# Designing a minibinder against a collagen VII fibronectin type-III domain

The target is a fibronectin type-III domain of the human collagen alpha-1(VII) chain. The site is a face of its beta sheet, together with the adjoining loops.

Target sequence: ALGTLHVVQRGEHSLRLRWEPVPRAQGFLLHWQPEGGQEQSRVLGPELSSYHLDGLEPATQYRVRLSVLGPAGEGPSAEVTARTESPRV

Starting binder, 63 residues: SKEKYLKIVKKELKKENFEIKEIKAFKRSKGWLFSVSAIKNGKPKIVFFLFQNGKVSIEIFPA

This is the structural model for those sequences.
Amino acid sequence: ALGTLHVVQRGEHSLRLRWEPVPRAQGFLLHWQPEGGQEQSRVLGPELSSYHLDGLEPATQYRVRLSVLGPAGEGPSAEVTARTESPRV
Amino acid sequence: SKEKYLKIVKKELKKENFEIKEIKAFKRSKGWLFSVSAIKNGKPKIVFFLFQNGKVSIEIFPA
């Protein structure tokens, strides 16, 4: 089962994610969505327990959801909200 | 459509010499996810095709 999804580091354009390993996963489906914006998704490898999510807008709140992929498709998920750092202007 | 994407999945896997064992298709709100159990070079693989926004992404992992 999927535990808690953590944001362990925040950059201007990135969030570093971490979760407990899921030994029976076939993969993960990562979703992220900026406040007021379009959701994006990516399939991640089953052996991962961390991920550097980049290409993000600065000073922006993101809703991030991670789902376990198994034989029946998309299964249990966890969600976290975090804001990217502001740029130095 | 499902049938169009299924043809793409089969074509790509045949081109890359995968032996397809099972294809599962899951409809999502904004596209499709295909989960393929396959064999390549005698090794079991799971291949995901994610169709969204007119694009496809393909990820191959050990099964």

At the start, binder L33, F48, L50, E59 and F61 cover a patch around target V43 and L69. Binder K24 and F26 meet the target's P71–G73 loop, while binder R28 reaches target L29, H31 and E74.

Structures and changes in binding alike are computed predictions, not laboratory measurements. Each round makes substitutions in the incumbent, the best binder so far, and is judged against it.

## Round 1

Q: Do F48S and E59K render the binder less effective at binding the target?

A: Yes, it is predicted to be far less effective. In the incumbent, binder F48 rests against target Q26, V43 and L69, and binder E59 also meets that valine. The variant has no reliable pose. Shrinking a ring to serine plausibly uncovers the hydrophobic patch, but the charge reversal may also matter.

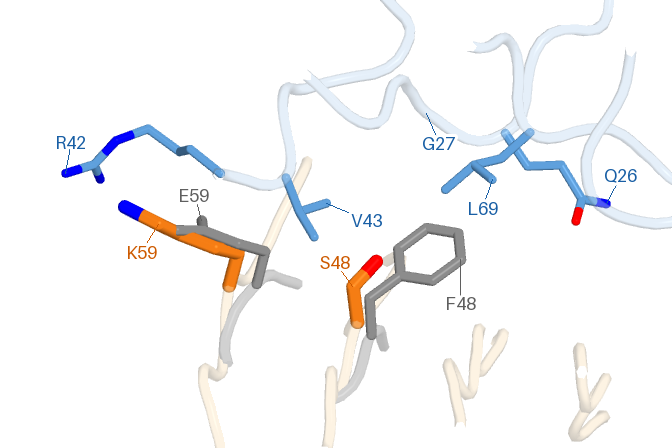
F48S and E59K near target Q26, V43 and L69, with old side chains gray, new ones orange and target residues blue. Dashes in these pictures mark polar contacts in a single prediction; the description keeps to bonds found in a majority of the models.

## Round 2

Q: How does K24I affect recognition of the target?

A: Predicted recognition suffers greatly. Binder K24 hydrogen-bonds to the backbone of target P71, which an isoleucine side chain cannot do. The variant cannot be placed with confidence, suggesting that the starting design depends on that bond.

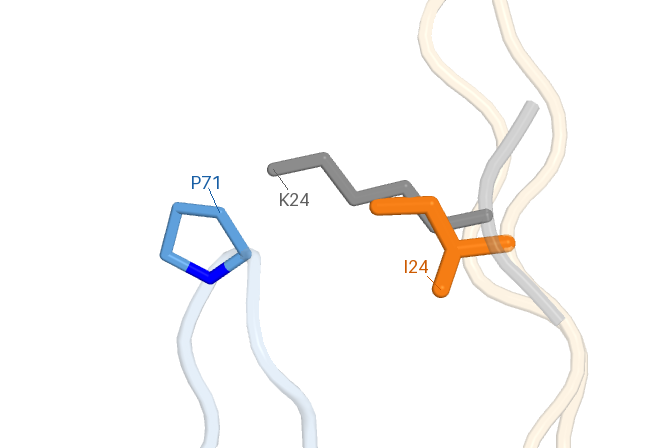
K24I beside target P71.

## Round 3

Q: If N53L were adopted, would it be worth keeping?

A: Not especially; predicted binding barely changes. Binder N53 sits in a loop with no lasting target contact, and leucine only grazes target E39, an unpromising partner for a hydrocarbon. The starting design remains the incumbent.

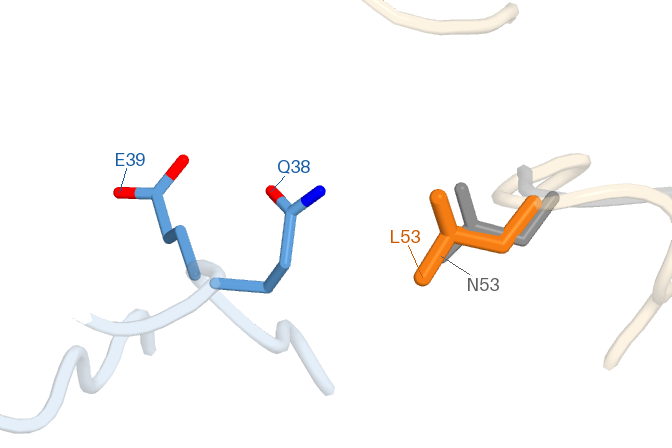
N53L near target Q38 and E39.

## Round 4

Q: Are F48M, L50Q and N53I together deleterious to binding?

A: Yes, severely so in the prediction. On the binder's third strand, F48 and L50 both touch target V43, while binder N53 has no settled partner. No dependable pose emerges. Trading a ring for a flexible chain and leucine for a polar amide probably weakens the central packing.

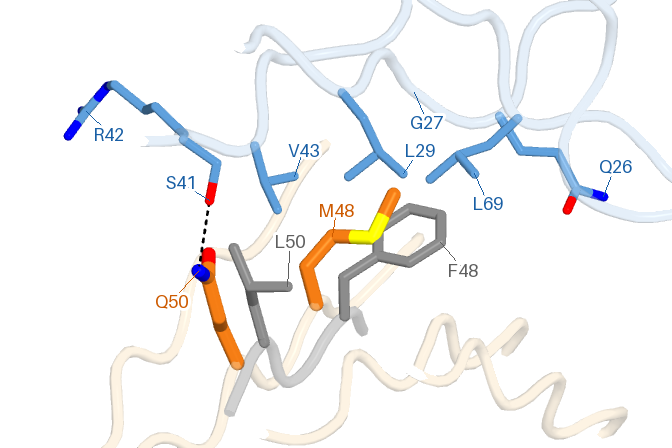
F48M and L50Q with target Q26, S41, V43 and L69.

## Round 5

Q: In short, what is the expected effect of L50W and E59W?

A: They are expected to diminish binding sharply. Binder L50 lies against target S41 and V43, and binder E59 shares that valine. Two tryptophans may be too bulky here, although without a trustworthy pose the crowding is only an inference.

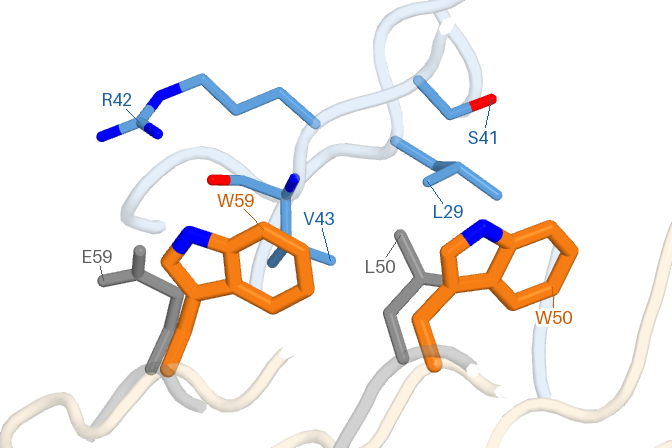
L50W and E59W near target S41, R42 and V43.

## Round 6

Q: If the binder carried F48H and E59Y, would binding get stronger?

A: No, it is predicted to weaken. Binder H48 keeps the phenylalanine's partners and adds a hydrogen bond to the backbone of target Q26. Binder Y59 touches target R42 and V43 and bonds to the latter's backbone. However, binder L50 loses target V43, so the new bonds may not repay poorer hydrophobic packing.

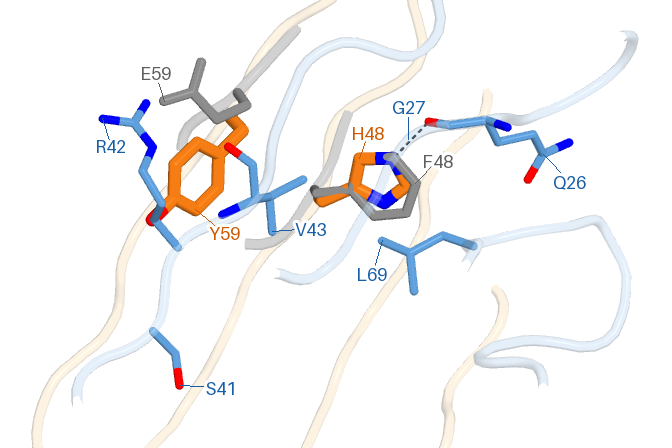
F48H and E59Y with target Q26, R42, V43 and L69.

## Round 7

Q: Do F26M, K30R and S35Q make the binder less effective?

A: No, it is predicted to be more effective, and the variant becomes the incumbent. On the binder's second strand, S35 only brushes target Q26, whereas the longer glutamine hydrogen-bonds to it and to the backbone of target G70. Methionine shifts binder position 26 from target A72 and G73 to G73 and E74. Binder R30 merely skims target Q38 and E39.

Elsewhere, binder K24 gains target A72, binder F48 gains target G27, and binder Q52 bonds to the backbone of target S41. The glutamine's reach at position 35 is an attractive explanation, but no substitution is tested alone.

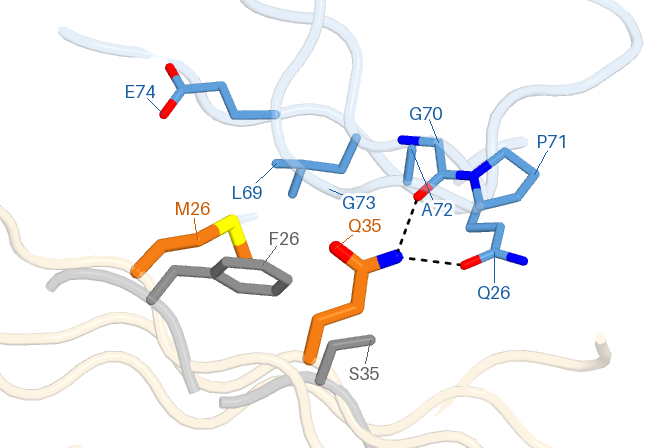
F26M and S35Q with target Q26, G70, G73 and E74.

## Round 8

Q: What does I46T do to recognition of the target?

A: Predicted recognition looks essentially the same. Binder I46, on the third strand, leans on target Q26, which the smaller threonine hardly reaches. That contact appears dispensable, and the incumbent stays.

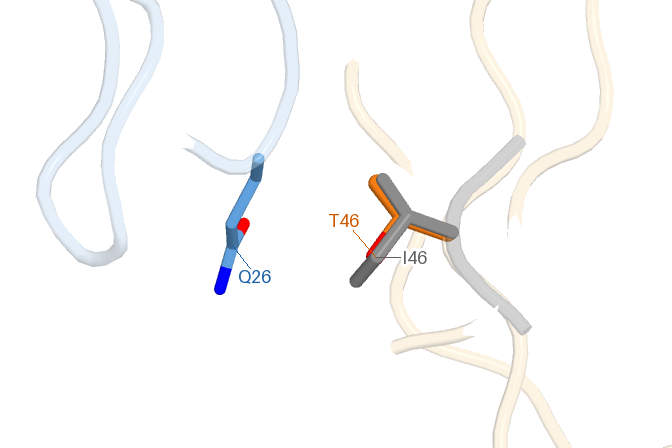
I46T beside target Q26.

## Round 9

Q: Would R30Y, Q35S and Q52E be worth keeping?

A: No, predicted binding declines. Returning binder position 35 to serine removes both its hydrogen bonds, and binder F48 loses target G27. Binder Y30 remains marginal. New bonds from binder E52 to target S41 and binder N53 to target Q38 apparently fail to compensate. This supports a role for binder Q35 without isolating it.

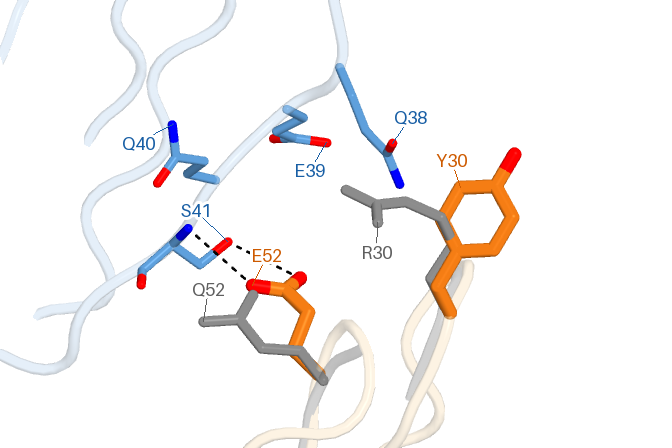
Q52E and R30Y near target Q38, E39 and S41.

## Round 10

Q: Is combining K24I with I46T deleterious to binding?

A: No, it is predicted to be advantageous, and both enter the incumbent. Binder I24 gives up the bond to target P71 but lies against target A72 and G73, while binder T46 loosens contact with target Q26.

Separately, K24I is very damaging in round 2 and I46T is neutral in round 8. Perhaps binder Q35 now secures this stretch through target G70, freeing position 24 for nonpolar packing. Cooperation between the two substitutions is also possible.

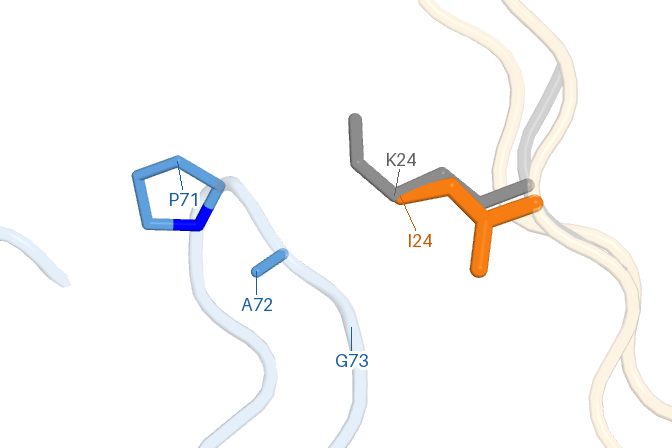
K24I beside target P71, A72 and G73.

## Round 11

Q: Briefly, what should be expected from R28T, Q52Y and E59V?

A: Binding is expected to diminish greatly. In the incumbent, binder R28 bonds to target H31 and E74, binder Q52 bonds to target S41, and binder E59 touches target V43. Changing all three leaves no credible pose, so the contacts cannot show which matters most.

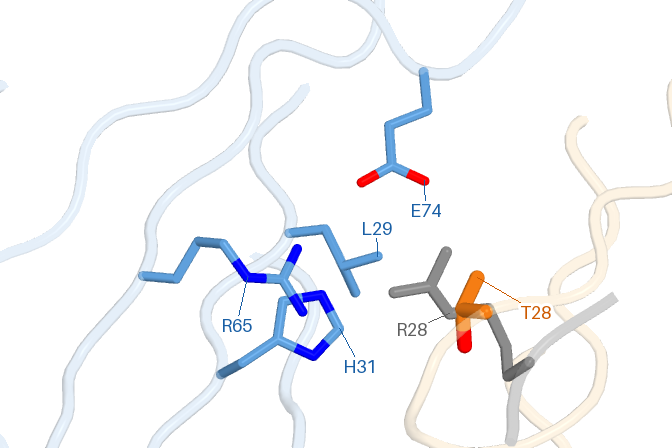
R28T, laid onto the incumbent's pose, near target L29, H31, R65 and E74.

## Round 12

Q: Would binding get stronger with R30S and F61W?

A: No, the modelled binding weakens. Binder F61, on the fourth strand, spans target V43 through P46; tryptophan keeps three of those partners but loses the valine. Binder position 30 stays peripheral. The lost contact may outweigh the gains, in which binder R28 meets target L29 and binder S29 bonds to target E39.

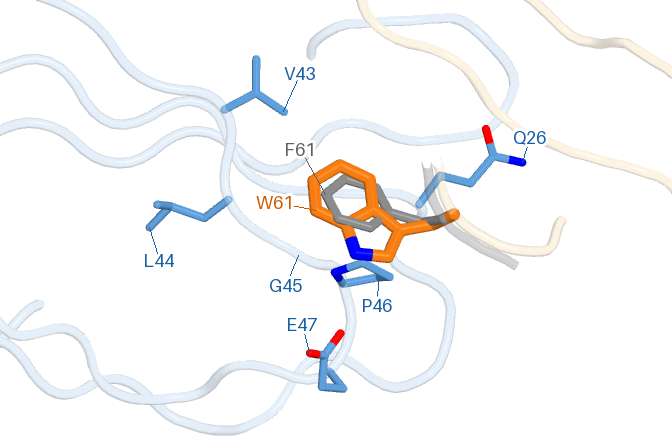
F61W with target V43, L44, G45 and P46.

## Round 13

Q: Do I24H, L50W and Q52L leave the binder less effective?

A: Yes, far less effective, by prediction. They replace binder I24 at target A72 and G73, enlarge binder L50 beside target V43, and remove the amide that bonds to target S41. No convincing pose results. Both variants containing L50W fare badly, though neither tests it alone.

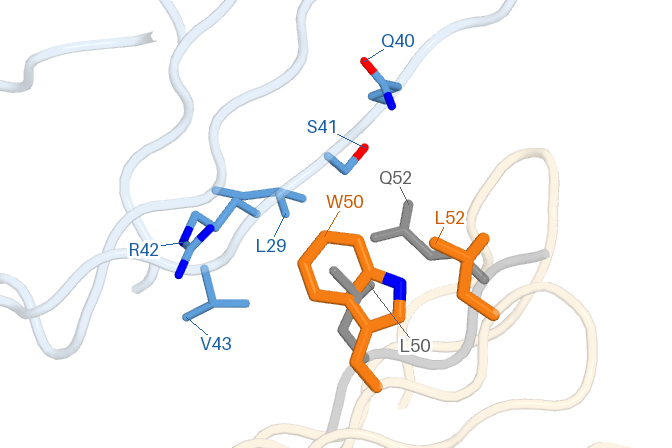
L50W and Q52L near target L29, S41 and V43.

## Round 14

Q: How is recognition affected by R28Q?

A: Predicted recognition improves, and the substitution joins the incumbent. Binder R28, on the first strand, hydrogen-bonds to target H31 and forms a salt bridge with target E74, but sits near positively charged target R65. Neutral glutamine hydrogen-bonds to target E74, and binder S29 gains a bond to target E39. Relief of repulsion, with that added bond, plausibly outweighs the losses.

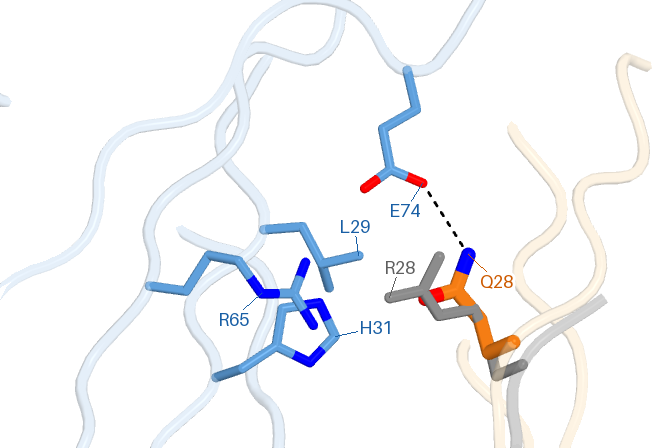
R28Q with target H31, R65 and E74.

## Round 15

Q: If M26H, F48W and Q52T were adopted, would they be worth keeping?

A: No, predicted binding declines steeply. Binder H26 loses target E74, and binder T52 scarcely reaches target S41. Binder W48 bonds to the backbone of target Q26 but no longer nestles against target Q26 and G27. Binder I24 and S29 also lose their partners. Despite new contacts from binder Q35, L50 and N53, the interface seems to shift into a poorer fit.

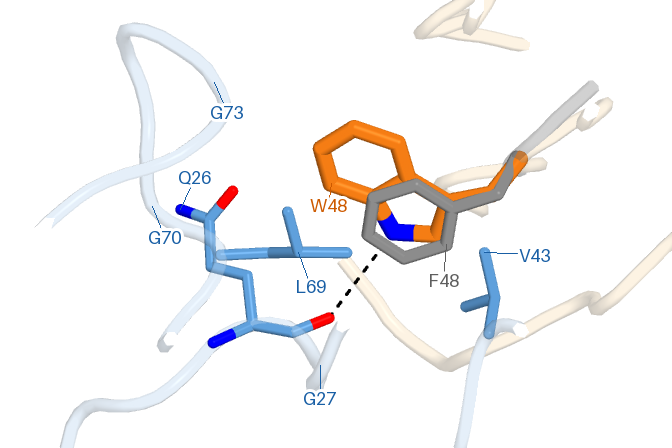
F48W near target Q26, G27, V43 and L69.

## Round 16

Q: Is F48V deleterious to binding?

A: Yes, it is predicted to be deleterious, so the incumbent stays. Valine retains target V43 and L69 but loses target Q26 and G27. Hydrophobicity alone appears insufficient without the ring's reach.

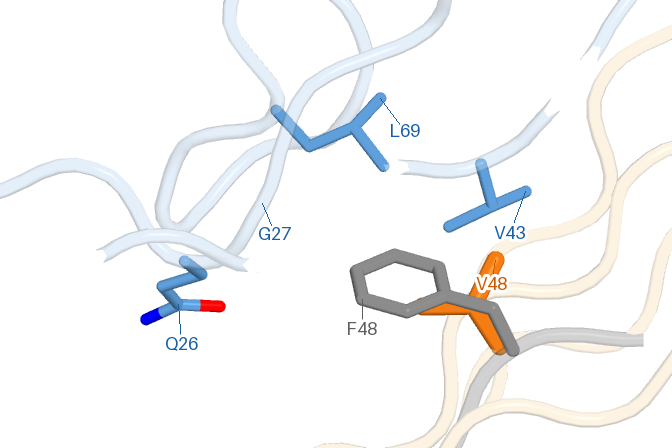
F48V with target Q26, G27, V43 and L69.

## What the target wants

The best design carries K24I, F26M, R28Q, K30R, S35Q and I46T. It is predicted to bind far better than the start, with a confidently modelled interface.

Final sequence: SKEKYLKIVKKELKKENFEIKEIIAMKQSRGWLFQVSAIKNGKPKTVFFLFQNGKVSIEIFPA

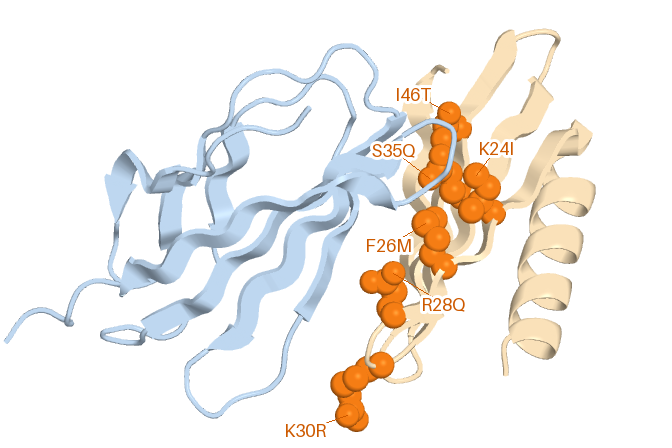
The final complex, with the target pale blue, the binder pale orange and side chains that differ from the start as orange spheres.

The predictions favor a hydrophobic centre over target V43 and L69, built from binder L33, F48, L50 and F61 and flanked by binder E59. The evidence is clearest for phenylalanine at 48. Around this centre they favor neutral hydrogen-bonding groups: binder Q35 for target Q26 and G70, binder Q28 for target E74, and binder S29 for target E39, with binder Q52 resting on target S41. Nonpolar binder I24 and M26 suit the target's A72–E74 stretch, although the isoleucine is favored only alongside other substitutions.

The predictions argue against shrinking binder F48 or placing arginine near target R65. They also disfavor tryptophan at binder positions 48, 50 and 61 and polar replacements at 48 and 50, though that evidence comes only from combined substitutions. Extra hydrogen bonds seem a poor trade when they cost central packing.